# Nanobody substitutions against a Rap1a immunity protein

The target is a Rap1a immunity protein domain-containing protein from Gammaproteobacteria, possibly just one domain of it: MKYFMLLATLLASFGAQALSKQNTQEFYEQMSKHSLCAAAATYTNNDSASNEITNYMYEKLDFYANGEYLSNTKRGFMVGYSVGMSQAVFGQLYKQQGEPKGIAIKDFAKMAWGKMCTNLEL

The starting binder was a 123-residue nanobody (VHH): QVQLVESGGGLAKPGGSLRLSCVATGTFFYVLSLGWYRQAPGKDRELVAEIILRIFENYADSVKGRFTISRDDAKNAVYLQMSDLKSEDTAVYYCNIEVIRKDGKRVYRPSYWGQGTRVTVSS

Here is the predicted structure of the unmutated complex.
């Protein structure tokens, strides 16, 4: 099942009234690996890595504005929403795979980080 | 332990197609990745395609647009659909699963490998 299809459905169900659904969805889809890696960094209490990734995401916002002015509030929402959705996805993956076998979420996140985040473009 | 059995290899002509299958049996652990590797004569084993955390697909540049990885959780299977085959695709193809395990305080990522299935692409 593709991660992007599931999250598009979740975005639609949250009813974000003040923000363009299209820009936020496109940003999340294009940054999905980055936001998931930021979530993994958060679960390992690695603030330095989390900040580095989210700063990169902030730098990329204007490429996904589609001509729209992005206020500071909208910019914060787009990045925060992306990271927050990835935290939920990561937590669900953990509950399905790691938690039943007694693996702490921190250790699960550390292993996932080693597999997918060490070569992340920043 | 996990055992992996590959099938679907064989002889193909350039431009042809093959579908590799890999069925996992045994005690299953947390699945970090599922993938296909290949080893051509005289070369190191290389990644062909993988699925990470059940959501990210990676492909070697040499196979992008020609090969597709997929999985069937009900059958504990992973597949590699190979299209537009070329002579440089000739290799033994290995199925791989990487899981997360914990022994006491130690958390680690063991890999399990199949025996391999040979693909030969020739005129």
């Amino acid at each position: 099942m593709k991660y992007f299809m599931l999250l598009a459905t979740l975005l639609a169900s949250f009813g974000a009234q003040a923000l363009s659904k299209q820009n936020t969805q496109e940003f999340y889809e294009q940054m999905s690996k980055h936001s998931l890696c930021a979530a993994a960094a958060t679960y390992t209490n690695n603030d330095s890595a989390s900040n580095e990734i989210t700063n990169y995401m902030y730098e990329k916002l204007d490429f996904y504005a589609n001509g729209e002015y992005l206020s500071n509030t909208k910019r914060g929402f787009m990045v925060g929403y992306s990271v927050g959705m990835s935290q939920a996805v990561f937590g669900q993956l953990y509950k399905q795979q790691g938690e039943p076998k007694g693996i702490a979420i921190k250790d699960f996140a550390k292993m996932a980080w080693g597999k997918m985040c060490t070569n992340l473009e920043l | 332990q996990v055992q992996l059995v590959e099938s679907g290899g064989g002889l193909a002509k350039p431009g042809g197609s093959l579908r590799l299958s890999c069925v996992a049996t045994g005690t299953f652990f947390y699945v970090l990745s599922l993938g296909w590797y290949r080893q051509a004569p005289g070369k190191d084993r290389e990644l062909v395609a993988e699925i990470i955390l059940r959501i990210f697909e990676n492909y070697a540049d040499s196979v992008k647009g020609r090969f597709t990885i997929s999985r069937d959780d009900a059958k504990n299977a992973v597949y590699l659909q190979m299209s537009d085959l070329k002579s440089e695709d000739t290799a033994v193809y290995y199925c791989n699963i990487e899981v997360i395990r914990k022994d006491g305080k130690r958390v680690y990522r063991p890999s399990y490998w199949g025996q391999g299935t040979r693909v030969t692409v020739s005129s």

The site was largely helical, combining the target's hydrophobic L36, L93, F108, M111, A112 and M116 with polar residues such as Q97 and K115, plus a loop at G102 and I103. The nanobody met it with all three CDRs. Numbering runs sequentially along each chain and follows no antibody scheme.

Every structure and outcome here was computed, and none was measured. Each variant was built on and compared with the template, meaning the best design up to that point.

## I55V

The CDR2 substitution I55V left the modelled interface about level. I55 had rested against the target's L93, whereas the shorter valine met the target's M1. Trading one hydrophobic contact for another seemed to matter little, and the starting design remained the template.

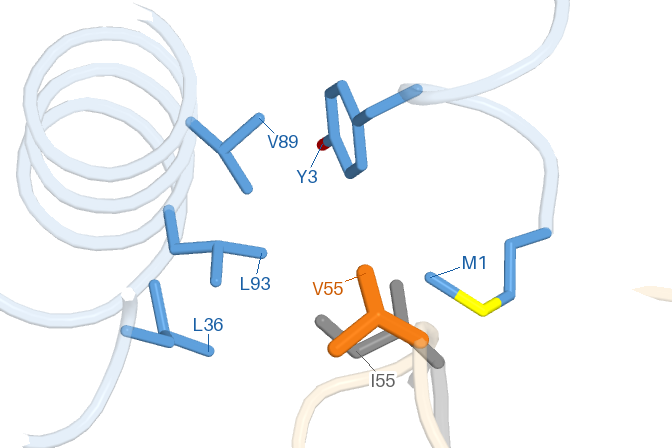
I55V near target M1, L36, V89 and L93, with the old side chain gray, the new one orange and the target's residues blue. Dashes in these pictures mark polar contacts in a single prediction; the description keeps to bonds found in a majority of the models.

## E50L and Y108A

Combining E50L in CDR2 with Y108A in CDR3 brought a large predicted loss. E50 had formed a salt bridge with the target's K115, while Y108 only grazed the target's M111. Leucine cannot pair with a charge, a plausible cause, but the variant had no reliable pose and the tyrosine may also have mattered. Both substitutions were dropped.

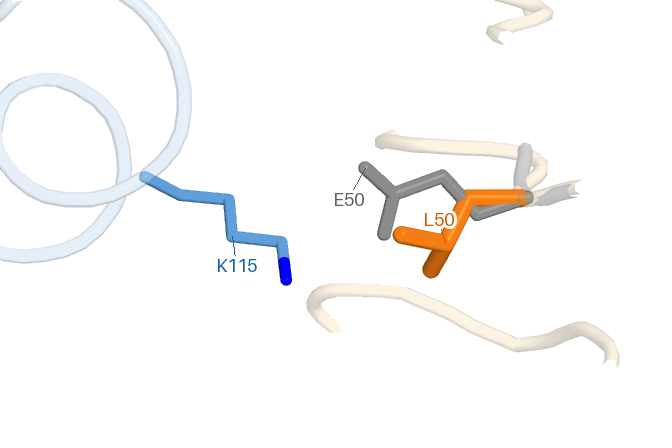
E50L beside target K115, with the variant laid onto the template's pose.

## I55L, F56T and I100F

With I55L and F56T in CDR2 and I100F in CDR3, the nanobody was far less likely to bind, by the model. F56 had covered the target's K33, L36 and M116, I55 its L93, and I100 its F108 and M111. Threonine offers much less hydrophobic surface than a ring, and phenylalanine might have crowded position 100. No dependable pose emerged to test either idea, and the template stood.

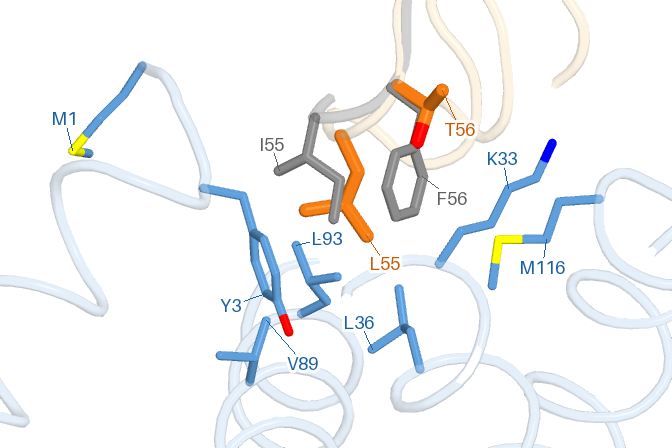
I55L and F56T overlaid on the template's pose, near target K33, L36, L93 and M116.

## Y30G and R109V

Y30G in CDR1 and R109V in CDR3 produced no clear predicted change. Y30 had lain against the target's Q97, G98, K101 and I103, hydrogen bonding to the backbone of G98 and K101. Glycine instead bonded to the target's Q97 through its own backbone, and valine kept the arginine's contact with target M111. The tyrosine looked dispensable despite its reach, but the pair was not adopted.

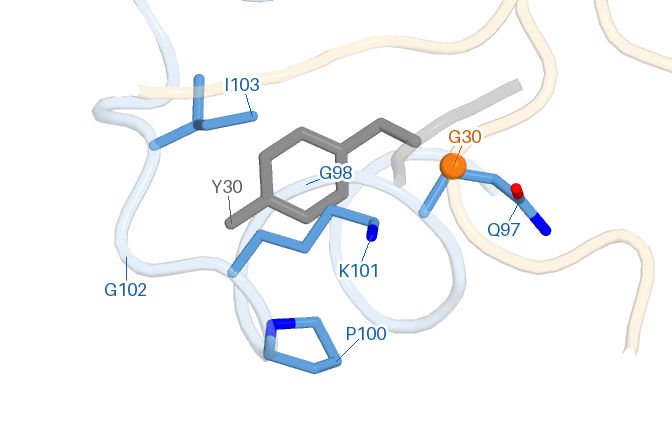
Y30G beside the target's Q97, G98, K101 and I103.

## Y30T, V107I and R109F

The modelled interface deteriorated sharply with Y30T in CDR1 and V107I and R109F in CDR3. Besides removing the tyrosine's contacts, the set added bulk where V107 had met the target's D107 and M111, and put a rigid ring where R109 had met M111. Crowding around that methionine is conceivable, though the pose was too uncertain to tell. None was kept.

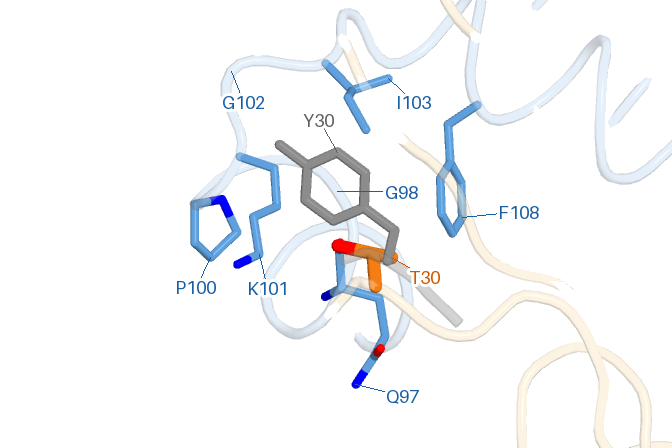
Y30T near the target's Q97, G98, K101 and I103.

## S33F, F56I and V107K

S33F in CDR1, F56I in CDR2 and V107K in CDR3 made a variant far inferior by the score. S33 had only brushed the target's K115. The set placed a large ring there, removed the ring covering target K33, L36 and M116, and introduced a charge beside target D107 and M111. Any of these might have disturbed the fit, and no convincing pose was found. The template was unchanged.

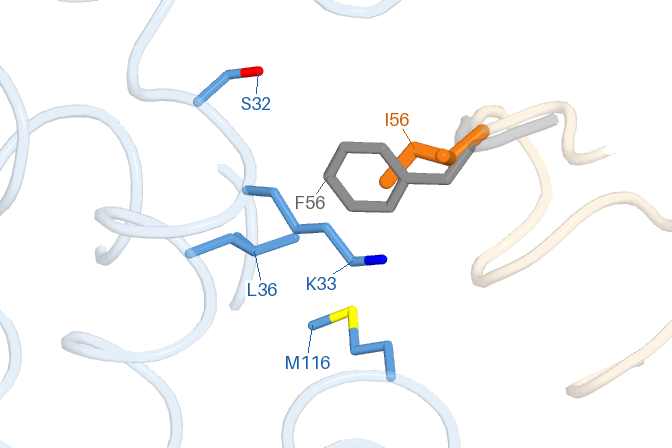
F56I placed on the template's pose, near target S32, K33, L36 and M116.

## R109A

R109A, alone in CDR3, gave a predicted gain. The arginine had leaned on the target's M111, which alanine scarcely reached, so added contact at this position does not explain the result. Perhaps a long, positive side chain was a burden near the target's K115, although the earlier valine, paired with Y30G, had brought no gain. This variant became the template.

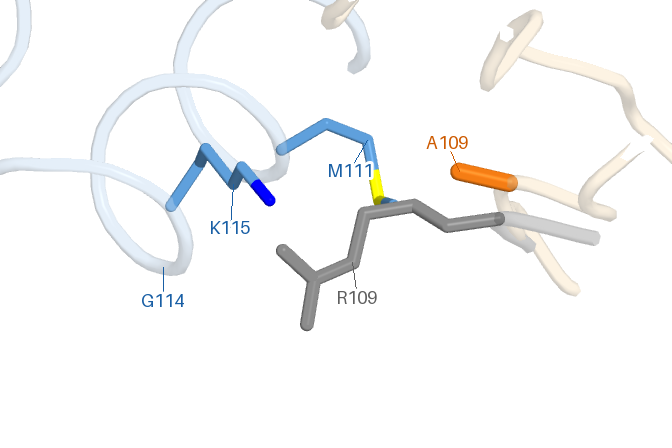
R109A near target M111, G114 and K115.

## Y30R

Y30R in CDR1 was about even with the template by the score. In this template, Y30 lay against the target's Y94, P100, I103 and F108 and hydrogen bonded to the Y94 backbone. Arginine settled on target P100 and K101, while the binder's R54 picked up target Q97 and its V107 picked up target I103. Those additions may have offset the losses. The substitution was not retained.

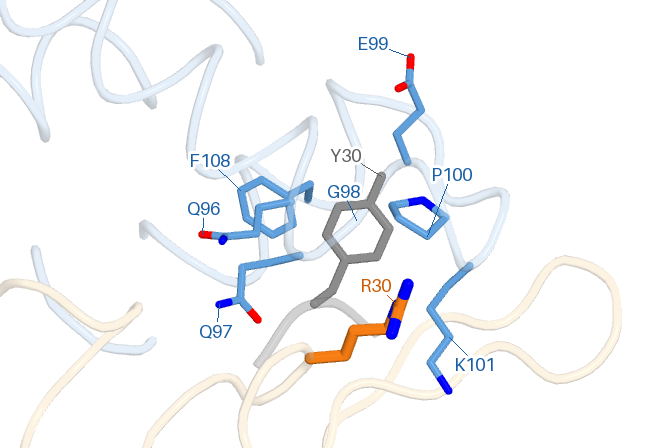
Y30R near the target's Q97, P100, K101 and F108.

## F29W, Y30M and F56Q

A steep predicted loss followed F29W and Y30M in CDR1 with F56Q in CDR2. F29 had hardly met the target's Q97, and Y30 had sat among its Y94, P100, I103 and F108. F56 had spanned target S32, K33, L36 and M116, a largely greasy surface that polar glutamine would probably cover poorly. Without a trustworthy pose the cause stayed open, and the set was discarded.

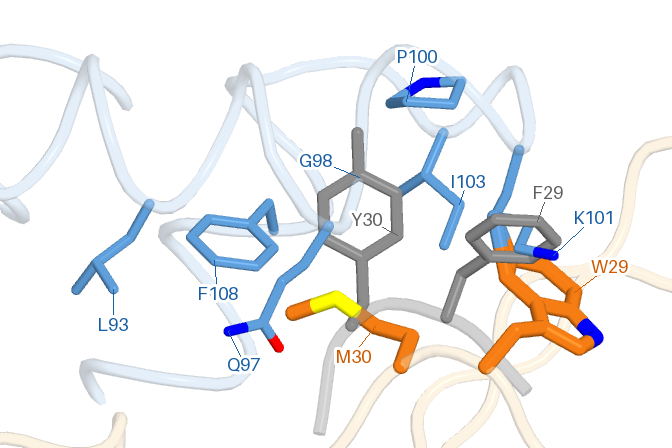
Y30M and F29W near target Q97, P100, I103 and F108.

## R54N, V107G and Y108D

R54N in CDR2, with V107G and Y108D in CDR3, left the nanobody much less likely to bind, by the model. R54 had only skimmed the target's Q96 and Q97, and Y108 its M111, but V107 had fitted against target D107 and M111. Glycine could have removed that packing and loosened the loop, and aspartate might have repelled D107. The model could not place this variant reliably, so the template stayed.

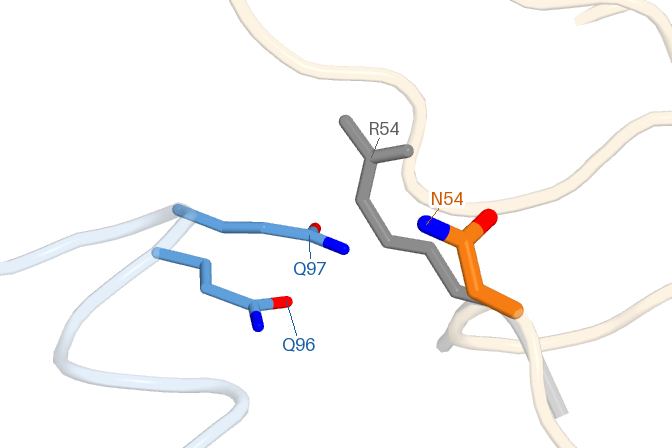
R54N beside target Q96 and Q97.

## F29Q, I100L and R101Q

The modelled interface improved with F29Q in CDR1 and I100L and R101Q in CDR3. Leucine kept the isoleucine's hold on the target's F108 and M111 while exchanging target I103 for Q97. Both glutamines, like their predecessors, made only glancing contact.

Elsewhere, the binder's Y30 left target Y94, I103 and F108 and gained K101, its R54 gained target Q97, and its V107 gained target I103. Leucine's different branching may have helped the loops resettle, but no single substitution can take the credit. All three entered the template.

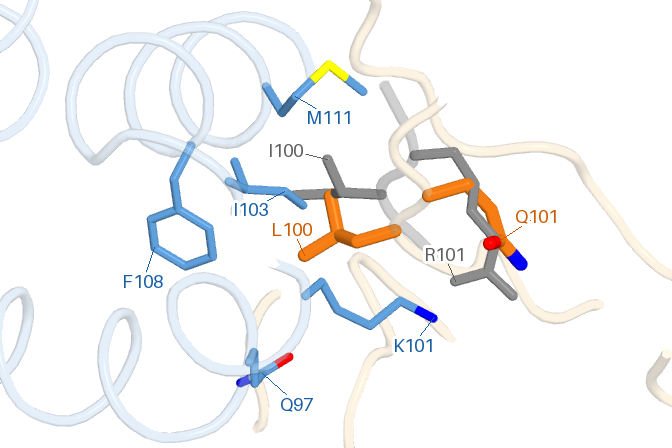
I100L and R101Q near target Q97, K101, I103, F108 and M111.

## I55V on the R109A, F29Q, I100L and R101Q template

In this background, I55V gave neither a predicted gain nor a loss. The isoleucine had been only loosely in touch with the target's L36, V89 and L93, and valine sat more closely against L93. That contact apparently added little, and I55 stayed.

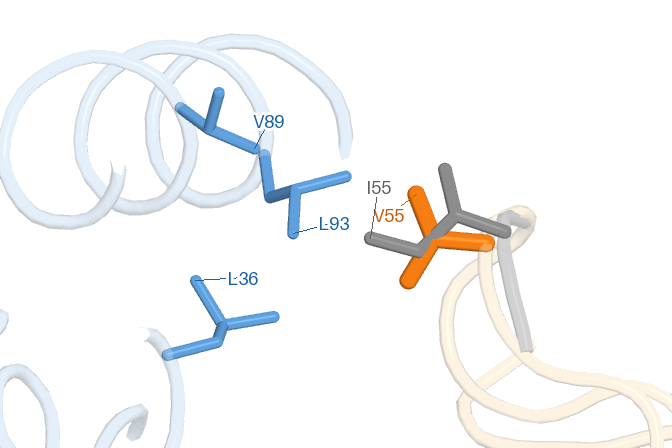
I55V beside target L36, V89 and L93.

## Q29E and Y30G

The CDR1 pair Q29E and Y30G left the modelled interface essentially as good as before. Position 29 stayed peripheral, its light contact moving from target Q96 and Q97 to Q97 and K101, with no salt bridge. Glycine traded the tyrosine's packing on target Q97, P100 and K101 for a backbone hydrogen bond to Q97, and the binder's K102 lost its packing against target G102. The changes may have balanced out, and neither was carried forward.

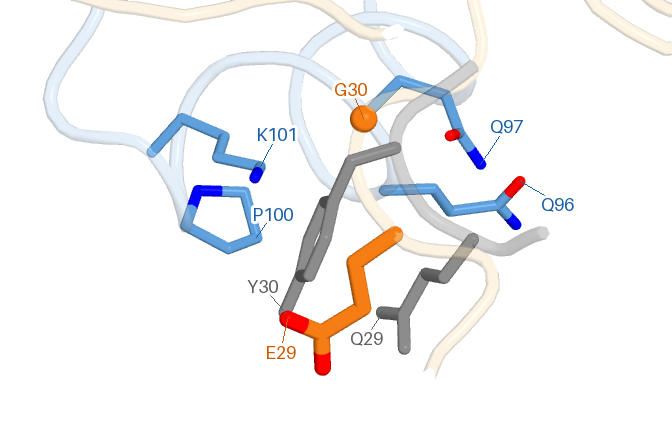
Y30G and Q29E near target Q96, Q97, P100 and K101.

## Y30H, E50T and I52V

Y30H in CDR1, with E50T and I52V in CDR2, was inferior by the score. Histidine still lay on the target's P100 and K101 and hydrogen bonded to its Q97 backbone. Valine preserved the isoleucine's contacts with target K115 and M116. Threonine, however, lost the salt bridge to K115 and found no stable partner, making it the likeliest cause, though it was not tested alone. The template held.

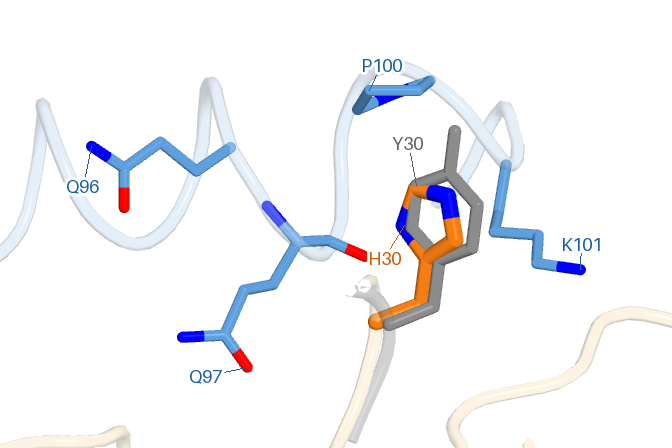
Y30H near target Q96, Q97, P100 and K101.

## Y30L, L53I and E98D

A predicted loss came with Y30L in CDR1, L53I in CDR2 and E98D in CDR3. L30 kept target Q97 and K101 but not P100. I53 retained target M116 and reached L93, giving up the leucine's contacts with F108 and A112. The binder's L100 also shifted from target Q97 to I103.

D98 still paired with the target's K115, but the binder's untouched E50 no longer did. A shorter acid and a differently branched side chain may have unsettled this region together. The set was left behind.

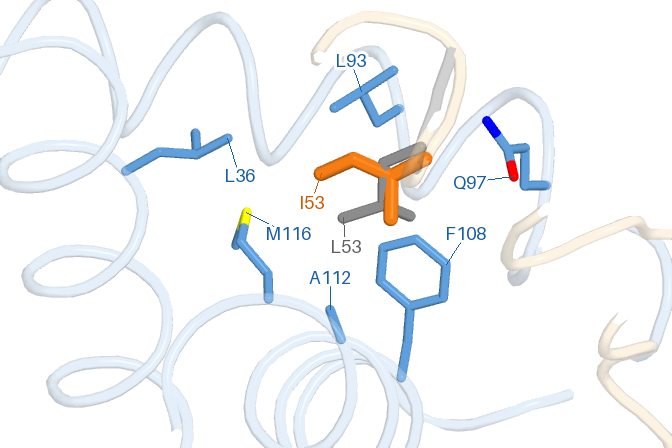
L53I among target L36, L93, F108, A112 and M116.

## L32N

L32N in CDR1 made the nanobody less likely to bind, by the model. Leucine had nestled against the target's M111 and K115, whereas asparagine made only slight contact with K115. The binder's I52 also lost target M116, and its L53 lost target F108. This lone substitution suggests that a hydrophobic side chain here both covers the target and helps seat CDR2. L32 was kept.

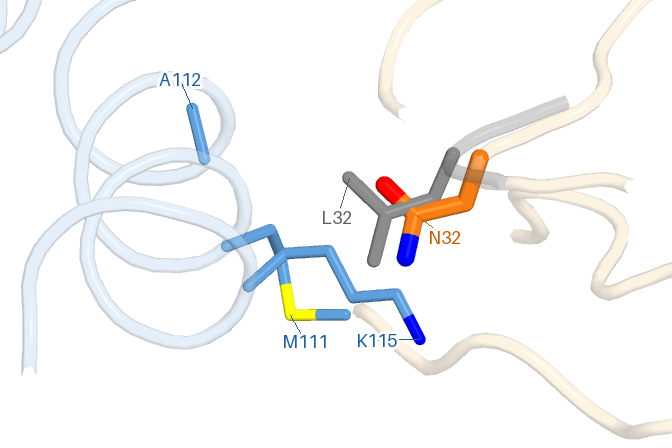
L32N beside target M111, A112 and K115.

## Y30G and V99L

Y30G in CDR1 with V99L in CDR3 was superior by the score. Glycine again replaced packing on target Q97, P100 and K101 with a backbone hydrogen bond to Q97. Neither valine nor leucine at position 99 touched the target consistently. The binder's L100 lost target Q97, and its K102 lost packing against target G102.

These contacts do not explain the gain. Since Y30G had been level in its other pairings, leucine may have supported the CDR3 loop from within, but it was never tested alone. Both substitutions joined the template.

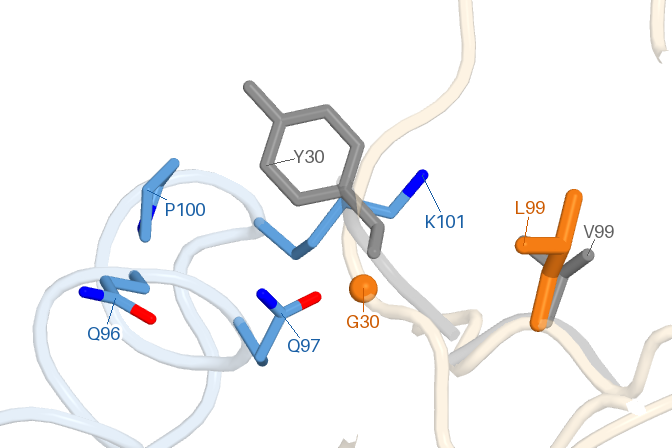
Y30G and V99L, with target Q96, Q97, P100 and K101.

## I55V on the template with Y30G and V99L

Here I55V left the nanobody about as likely to bind, by the model. Valine once more rested on the target's L93, where isoleucine had only brushed L36, V89 and L93. The position seemed to accept either branched side chain, and the template kept I55.

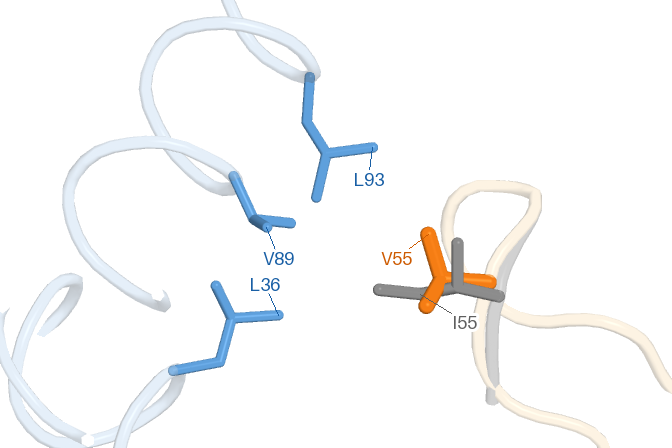
I55V near the target's L36, V89 and L93.

## The final design and what the target wants

The best design carried F29Q, Y30G, V99L, I100L, R101Q and R109A. It was far superior to the start by the score, with a confidently predicted interface.

Its sequence was: QVQLVESGGGLAKPGGSLRLSCVATGTFQGVLSLGWYRQAPGKDRELVAEIILRIFENYADSVKGRFTISRDDAKNAVYLQMSDLKSEDTAVYYCNIELLQKDGKRVYAPSYWGQGTRVTVSS

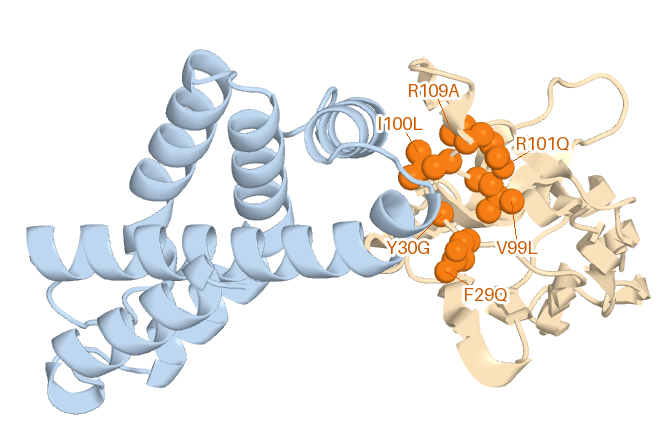
The whole final complex, with the target pale blue, the binder pale orange and side chains that differ from the start as orange spheres.

The predictions favor hydrophobic coverage of the target's helices. The binder's L32 met target M111 and K115, I52 met K115 and M116, and L53 met L93, F108, A112 and M116. From CDR3, L100 covered target F108 and M111, and V107 covered I103, D107 and M111. The binder's aromatic F56 spanned target S32, K33, L36 and M116.

They also favor glutamates at binder positions 50 and 98, both pairing with the target's K115. At the edge, the backbones of the binder's G30 and V31 hydrogen bonded to target Q97, and its K102 bonded to the target's G102 backbone. Position 30 needed no large side chain, position 55 accepted isoleucine or valine, and alanine was preferred to arginine at 109.

The clearest thing to avoid, by the model, is a small polar residue such as asparagine at binder position 32. Replacing the binder's E50, F56 or V107 also accompanied a predicted loss every time, although always alongside other substitutions, so the case for keeping each is less direct.